# Designing a nanobody against an Arthrobacter STAS/SEC14 domain protein

The target, a STAS/SEC14 domain-containing protein from Arthrobacter: MNTSCITTTTERHPDAGETQRLTLREDGILHVWWRPSTVVSVDDARATLDASLLNPGSRRILMRMTAVTFTNAARRAICTEQGITAIALLGEDPVDRVVAAFADNAAHPAQFFTSEDAAVDWLDTFA

The starting nanobody, numbered sequentially along its chain: QVQLQESGGGLVQAGGSLRLSCAASGNIPPELPYGWYRQAPGKEREFVAAISYEGYTDYADSVKGRFTISRDNAKNTVYLQMNSLKPEDTAVYYCASGREQYWGQGTQVTVSS

Predicted structure:
Amino acid sequence: MNTSCITTTTERHPDAGETQRLTLREDGILHVWWRPSTVVSVDDARATLDASLLNPGSRRILMRMTAVTFTNAARRAICTEQGITAIALLGEDPVDRVVAAFADNAAHPAQFFTSEDAAVDWLDTFA
Amino acid sequence: QVQLQESGGGLVQAGGSLRLSCAASGNIPPELPYGWYRQAPGKEREFVAAISYEGYTDYADSVKGRFTISRDNAKNTVYLQMNSLKPEDTAVYYCASGREQYWGQGTQVTVSS
């Protein structure tokens, strides 16, 4: 697998206008980070889901969703996307957990975590 | 900015009930989650209950089964129904939205034995 991701946003530090950052890591997991207080739009969700197609046989996504919310359309896109292997939702506190709870209705495995290591370990069970 | 105002606190006998309200006003971000927290004298602030815009909830183990969080999105108001109150529930109760960014001033709940 290519470590430098030809068609996706390479990892970089967020700037003042950046609300979403996508990184395909060497282990094949797509990491998405949203700026705290972001309302994740359907366009943002779509960009994340489409980026995971760079590894189509193992579309594993770690969503860093600390202090974010999702529009109705974003939640539907995430829940109904076909061919997703698994999505880990990573947050910090019980408020993040209740925001992430919509994913329990997803067509694919999805689970909330407060530890990145636990989230990655869980996603690795689907490798 | 969002302003939060708690109300409904007071003095109540053990076994009694209170209903707290948290009215949100100002330029309210869409689909905002809310939480209730409490702080007893000399203790750290602790989580009590949370609710998402869609109505998903979570509770601290110490209050599960006794407390119910709810919201009225049309009124931008969040409620905490507290039943079977115990002296250890005595605290200042805070409403928060957008996590820690917006906090109310708190409302005192005192449960006498």
């Amino acid at each position: 697998m290519n470590t430098s991701c030809i068609t996706t946003t390479t990892e970089r530090h967020p700037d003042a206008g950046e609300t979403q950052r996508l990184t395909l890591r060497e282990d094949g997991i797509l990491h998405v980070w949203w700026r705290p207080s972001t309302v994740v739009s359907v366009d943002d969700a779509r960009a994340t889901l489409d980026a995971s197609l760079l590894n189509p046989g193992s579309r594993r996504i770690l969503m860093r969703m600390t202090a974010v919310t999702f529009t109705n359309a974003a939640r539907r896109a995430i829940c109904t996307e076909q061919g997703i292997t698994a999505i880990a939702l990573l947050g910090e506190d019980p408020v993040d957990r209740v925001v992430a709870a919509f994913a329990d209705n997803a067509a694919h495995p999805a689970q909330f975590f407060t530890s990145e290591d636990a989230a990655v370990d869980w996603l690795d069970t689907f490798a | 900015q969002v302003q939060l105002q708690e109300s409904g606190g007071g003095l109540v006998q053990a076994g009694g009930s209170l209903r707290l309200s948290c009215a949100a006003s100002g330029n309210i971000p869409p689909e905002l989650p809310y939480g209730w927290y409490r702080q007893a004298p000399g203790k750290e602030r602790e989580f009590v209950a949370a609710i998402s815009y869609e109505g998903y909830t979570d509770y601290a183990d110490s209050v599960k089964g006794r407390f119910t969080i709810s919201r009225d999105n049309a009124k931008n108001t969040v409620y905490l129904q507290m039943n079977s109150l115990k002296p250890e529930d005595t605290a200042v109760y805070y409403c928060a939205s957008g996590r820690e960014q917006y906090w109310g001033q708190g409302t005192q709940v005192t449960v006498s034995s």

All structures and binding effects here are predicted by computer, not measured in a laboratory.

## CDR2 and the helix opposite

Q: The binder's Tyr56, in CDR2, rests on target Ala101 and Phe102 and hydrogen-bonds to Asn105. What does Tyr56 to Met do?

A: It comes out behind the starting design in the prediction. Methionine keeps only the Ala101 contact, so the lost ring and hydroxyl probably matter.

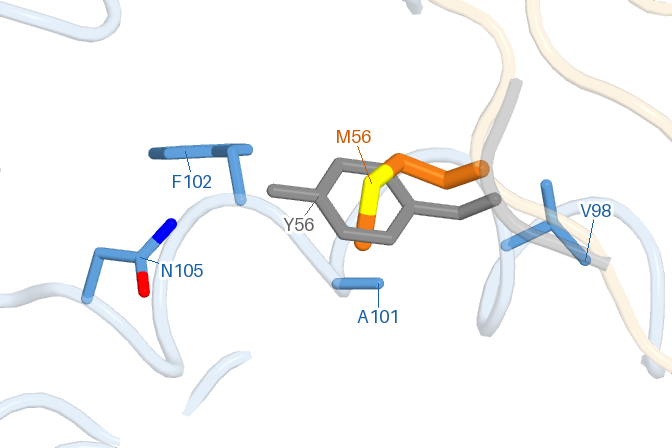
Tyr56 to Met, with the old side chain in gray, the new one in orange and target Val98, Ala101, Phe102 and Asn105 in blue. Each close-up shows one of several predicted models, with close polar atoms joined by dashes; the discussion ignores those that don't recur across predictions.

Q: What about Tyr56 to Val, at that same site?

A: This design also falls behind. Valine touches target Val98 and Ala101 but misses Phe102 and Asn105, suggesting that hydrophobicity alone cannot replace tyrosine.

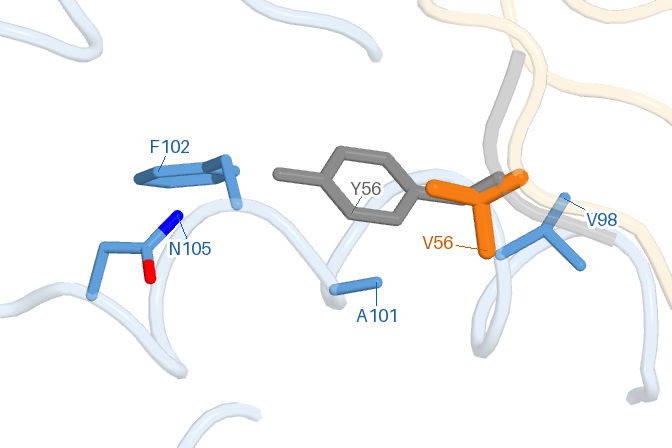
Tyr56 to Val, beside target Val98, Ala101, Phe102 and Asn105.

Q: Binder Ala50, also in CDR2, sits against target Val95 and Val98. How does Ala50 to Ile fare?

A: The prediction puts it far behind, with no reliable binding pose. Isoleucine suits valines chemically, but there may be too little room for it.

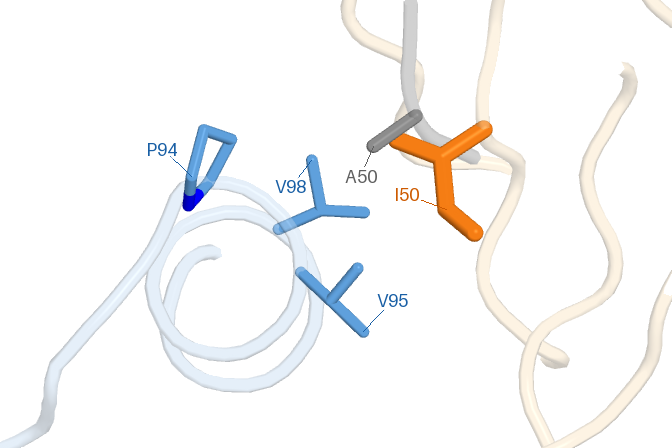
Ala50 to Ile, near target Pro94, Val95 and Val98.

Q: The binder's CDR2 residue Thr57 only grazes target Val98. What happens with Thr57 to Asp?

A: It comes out about level, and the starting design stays. Aspartate also just brushes Val98, so this side chain seems to contribute little.

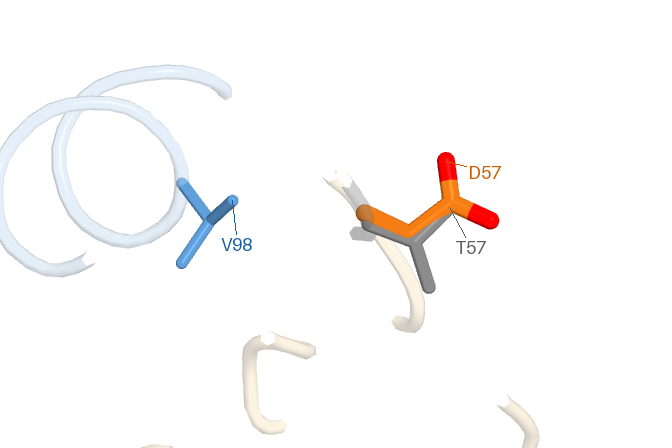
Thr57 to Asp, next to target Val98.

Q: How about Ala50 to Gly, removing the methyl group that meets target Val95 and Val98?

A: Glycine comes out behind. It hardly reaches Val98, the nanobody shifts, and binder Arg99 loses its salt bridges to target Asp93 and Asp96. The methyl group probably helps seat the binder.

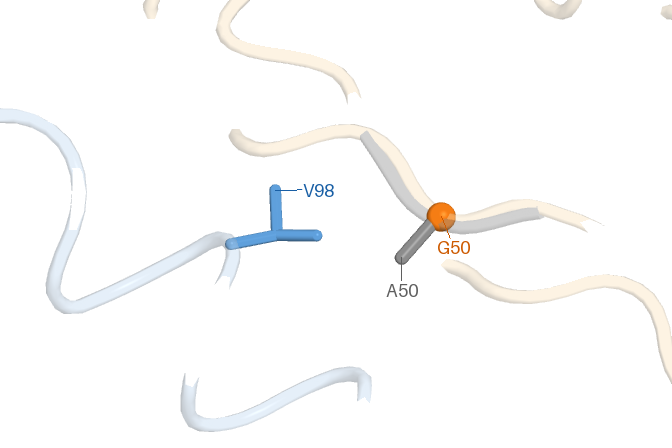
Ala50 to Gly near target Val98, with the old binder laid onto the new pose.

## The CDR1 and CDR2 contacts

Q: In CDR1, binder Pro33 lies against target Thr69, Val95 and Val99. What does Pro33 to Thr do?

A: It lands far behind in the prediction, and no dependable complex emerges. Proline likely supplies both a nonpolar surface for the valines and a rigid backbone for the loop.

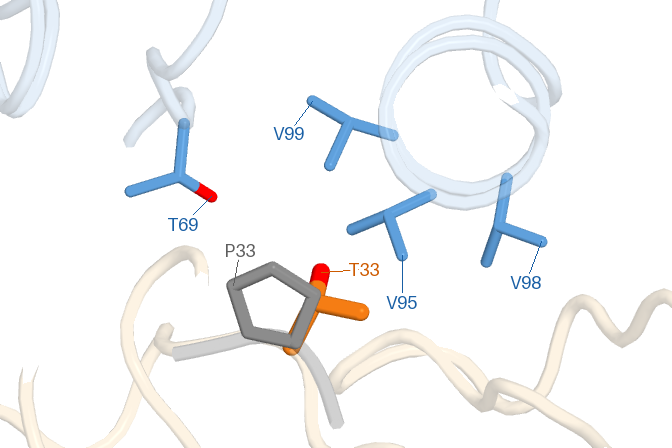
Pro33 to Thr, with target Thr69, Val95, Val98 and Val99.

Q: Binder Glu31, in CDR1, touches target Thr71, hydrogen-bonds to its backbone and forms a salt bridge with Arg75. Binder Ala50 meets target Val95 and Val98, and Ser52 in CDR2 also meets Val98. What if Glu31 to Leu, Ala50 to Ser and Ser52 to Thr are combined?

A: The design comes out far behind, its placement uncertain. Leucine cannot make glutamate's polar bonds, but any of the substitutions could be responsible.

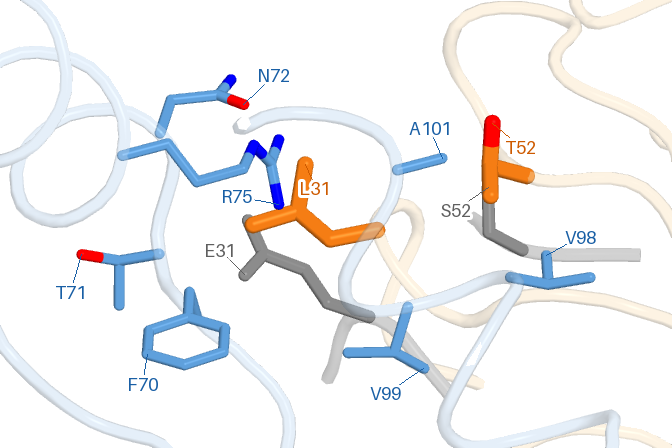
Glu31 to Leu and Ser52 to Thr, with target residues including Thr71, Arg75 and Val98.

Q: Where does Ala50 to Val land, facing target Val95 and Val98?

A: It comes out behind, although it keeps both contacts. Binder Thr57 gains a backbone hydrogen bond to target Arg97 and binder Asp58 now touches target Pro94, while binder Arg99 loses its salt bridge to target Glu92. The added bulk may nudge the interface, with alanine the better fit.

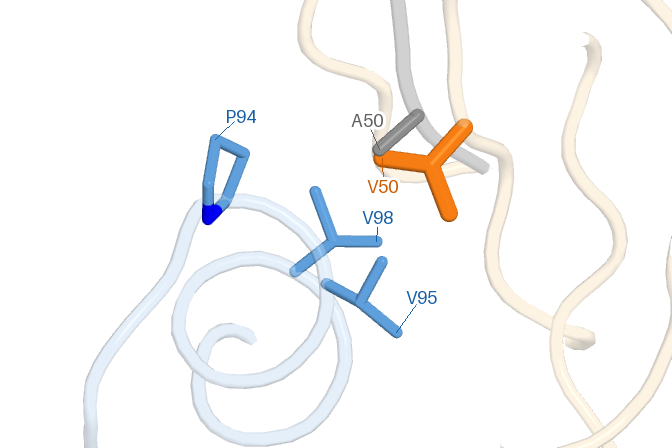
Ala50 to Val, against target Pro94, Val95 and Val98.

## Across the binding loops

Q: In CDR3, binder Arg99 touches target Ala67 and forms salt bridges with Glu92, Asp93 and Asp96. What if Arg99 to Gln joins Pro33 to Gly (by target Thr69, Val95 and Val99) and Tyr56 to Phe (by target Ala101, Phe102 and Asn105)?

A: The prediction places this far behind and gives no trustworthy pose. A charge, a rigid ring and a hydroxyl vanish together, so their effects cannot be separated.

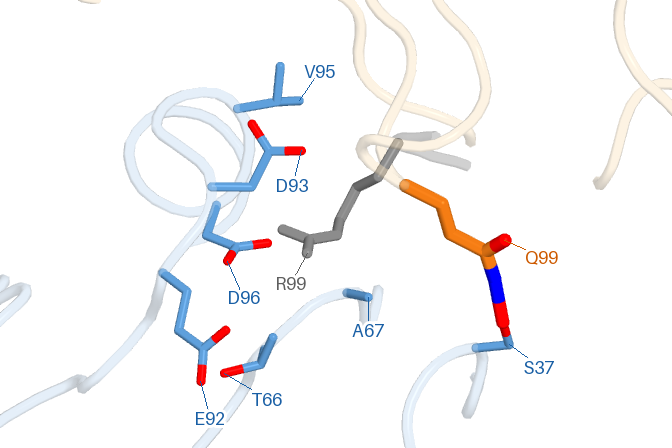
Arg99 to Gln, with target residues including Ala67, Glu92, Asp93 and Asp96.

Q: Binder Glu31, Tyr56 and Arg99 make polar bonds to target Thr71 and Arg75, to Asn105, and to the acidic patch around Asp93, respectively. How do Glu31 to Thr, Tyr56 to Asn and Arg99 to Pro fare together?

A: They come out far behind, without a convincing pose. Shortening side chains in every loop plausibly removes too much support.

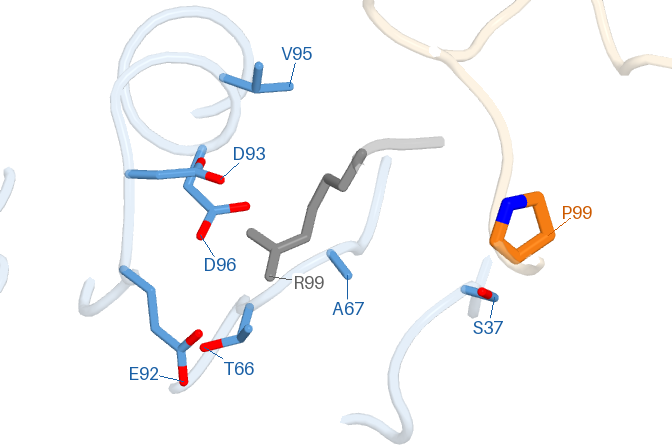
Arg99 to Pro near target Glu92, Asp93 and Asp96, with the variant laid onto the earlier pose.

Q: What about Ala50 to Leu and Thr57 to Asp, both by target Val98, with Arg99 to Leu at the acidic patch?

A: This design ends up far behind, with no settled placement. The aspartate was neutral alone, so suspicion falls on crowding at binder position 50, a nonpolar leucine among the target's acids, or both.

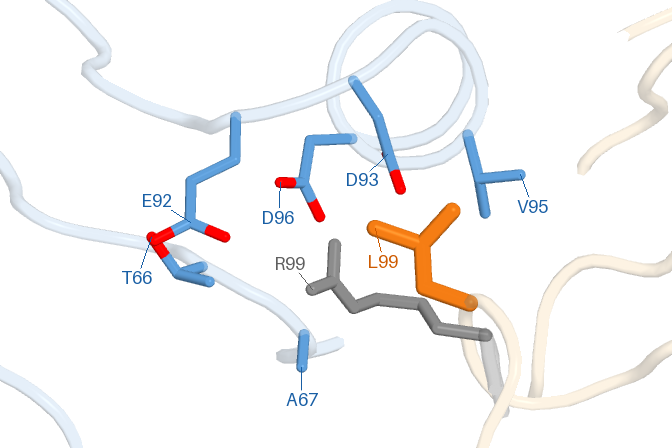
Arg99 to Leu near target Glu92, Asp93 and Asp96, with the variant laid onto the earlier pose.

## CDR3 and CDR1 at the target's loops

Q: What does Arg99 to His do alone, where arginine touches target Ala67 and pairs with Glu92, Asp93 and Asp96?

A: It comes out ahead in the prediction and becomes the best design so far. Histidine nestles against target Ala67, Asp93 and Val95 and hydrogen-bonds to Asp93. Binder Asp58 picks up target Pro94, though binder Glu100 now sits near the like-charged target Asp93. A compact polar ring may be worth more here than salt bridges.

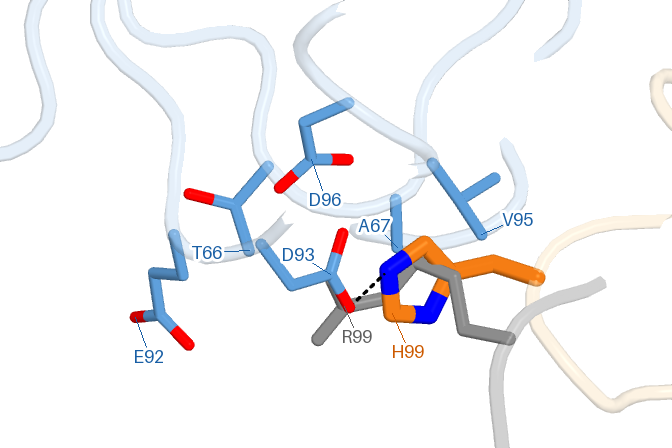
Arg99 to His, among target Ala67, Glu92, Asp93, Val95 and Asp96.

Q: In CDR1, binder Pro29 has no lasting target contact and Leu32 skims target Thr69, while Glu100 in CDR3 lies near target Asp93. What do Pro29 to Phe, Leu32 to Asn and Glu100 to Gly do together?

A: The design comes out ahead, and all three are carried forward with His99. Phe29 settles on target Val39 and Thr69, Asn32 still only skims Thr69, and Gly100 makes no lasting contact. Binder His99 leaves target Asp93 to lie against Val68 and Asp96, hydrogen-bonding to the Val68 backbone. New packing and relief of charge repulsion could both help, but neither is isolated.

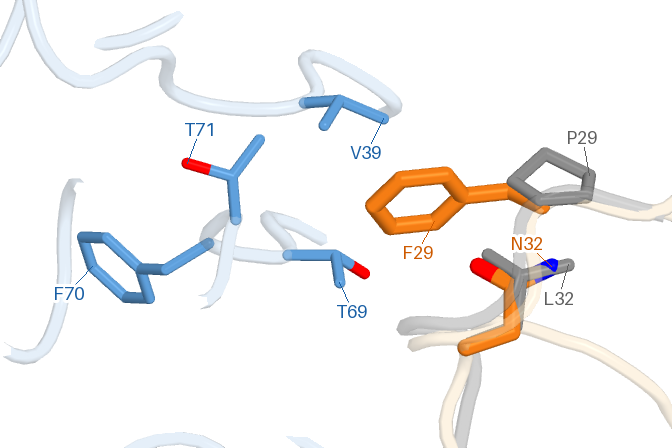
Pro29 to Phe and Leu32 to Asn, with target Val39, Thr69, Phe70 and Thr71.

Q: Binder His99 now contacts target Ala67, Val68, Val95 and Asp96, hydrogen-bonding to Asp96 and the Val68 backbone. What does His99 to Arg do in this setting?

A: It falls far behind the best design so far. Arginine forms salt bridges with target Glu92 and Asp93 but gives up Val68, Val95 and Asp96, and binder Glu31 loses its packing on target Thr71. Again, fit appears to outweigh charge.

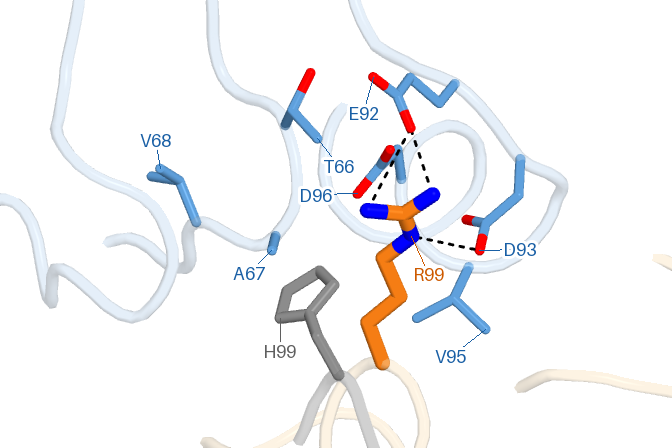
His99 to Arg, with target Val68, Glu92, Asp93, Val95 and Asp96.

Q: And His99 to Asn, between those same target residues?

A: The prediction has it behind. Asparagine keeps target Ala67, Val95 and the Asp96 hydrogen bond, and binder Pro33 regains target Thr69. The Val68 contacts disappear, however, suggesting that the smaller amide cannot span the site as histidine does.

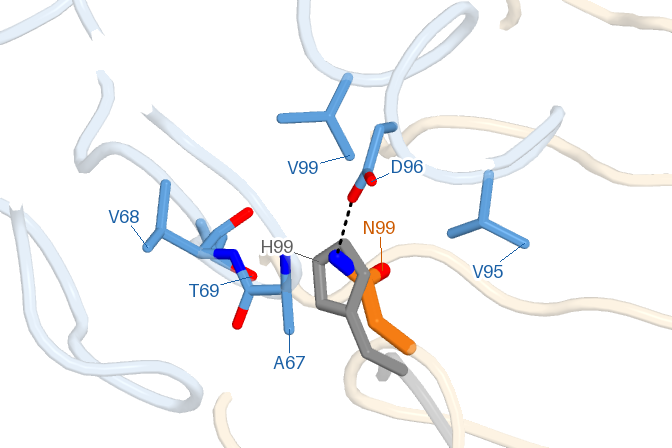
His99 to Asn, with target Ala67, Val68, Val95 and Asp96.

## Along CDR1 and CDR2

Q: Binder Glu31 now touches target Thr71 and Asn72, hydrogen-bonding to the latter's backbone. Binder Pro33 meets target Val95 and Val99, and Tyr56 still meets Ala101, Phe102 and Asn105. What follows from Glu31 to Leu, Pro33 to Leu and Tyr56 to Phe?

A: The design comes out far behind, with no credible pose. Lost hydrogen bonds or a loosened CDR1 could explain it, though no single substitution can be blamed.

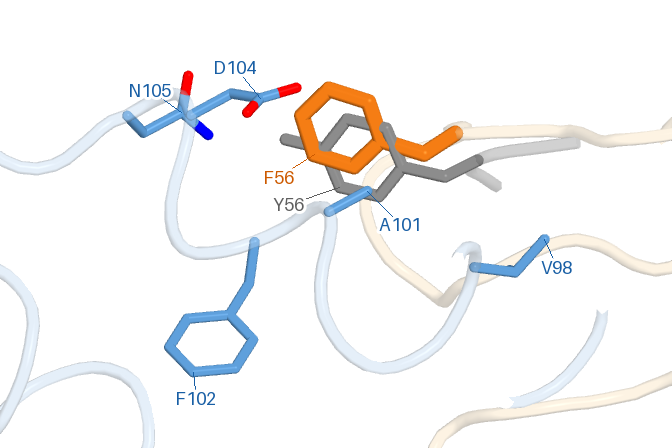
Tyr56 to Phe, with target residues including Ala101, Phe102 and Asn105.

Q: Binder Tyr34, in CDR1, makes no consistent contact with the target. How does Tyr34 to Trp fare?

A: It comes out ahead in the prediction and is kept. Tryptophan has no consistent target contact either, so the contacts do not explain the gain. It might steady the nanobody's own loops.

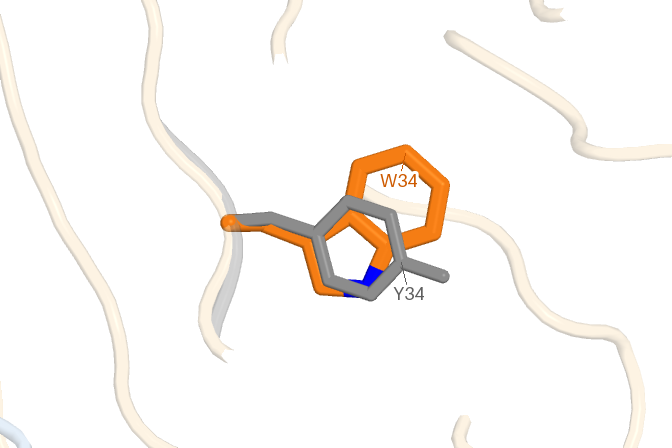
Tyr34 to Trp, with no target residue close enough to draw.

Q: In CDR2, binder Asp58 touches target Pro94 and forms a salt bridge with Arg97. What does Asp58 to Pro do?

A: It comes out far behind. The nanobody adopts a different pose, with Pro58 against target Ala47 and Asp50. Losing the salt bridge or distorting the backbone probably undermines the original placement.

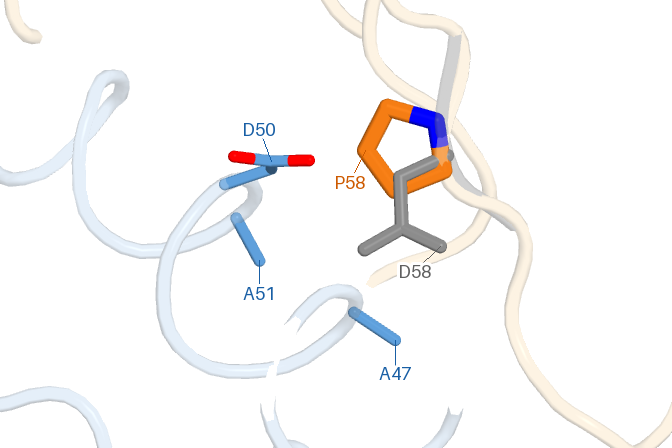
Asp58 to Pro near target Ala47, Asp50 and Ala51, with the old binder laid onto the new pose.

## What this target wants

The best design overall carries Pro29 to Phe, Leu32 to Asn, Tyr34 to Trp, Arg99 to His and Glu100 to Gly. It comes out far ahead of the start, with a confidently predicted interface.

Its sequence: QVQLQESGGGLVQAGGSLRLSCAASGNIFPENPWGWYRQAPGKEREFVAAISYEGYTDYADSVKGRFTISRDNAKNTVYLQMNSLKPEDTAVYYCASGHGQYWGQGTQVTVSS

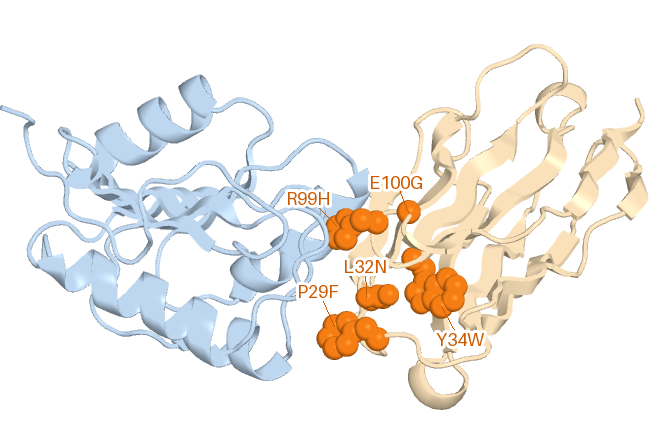
The final complex, with the target in pale blue, the binder in pale orange and side chains that differ from the start as orange spheres.

The predictions favor compact side chains over target Val95, Val98 and Val99, especially binder Pro33 and Ala50. Beside them, binder Ser52 meets target Val98 and framework Phe47 covers target Pro94. Binder position 56 does best with tyrosine, whose ring meets target Phe102 and whose hydroxyl reaches Asn105.

Acidic binder residues answer the target's arginines: Asp58 pairs with Arg97, and Glu31 and Glu54 with Arg75, although neither glutamate was tested alone. At binder position 99, the predictions prefer histidine, which in the final model packs among target Ala67, Val68 and Val95 and hydrogen-bonds to Thr69, Asp96 and the Val68 backbone. They also favor Trp34 and, as a group, Phe29, Asn32 and Gly100.

They argue against enlarging or shrinking binder Ala50, swapping Pro33 for threonine, giving Tyr56 an aliphatic replacement, putting proline at 58, or choosing arginine at 99 simply because the target is acidic there.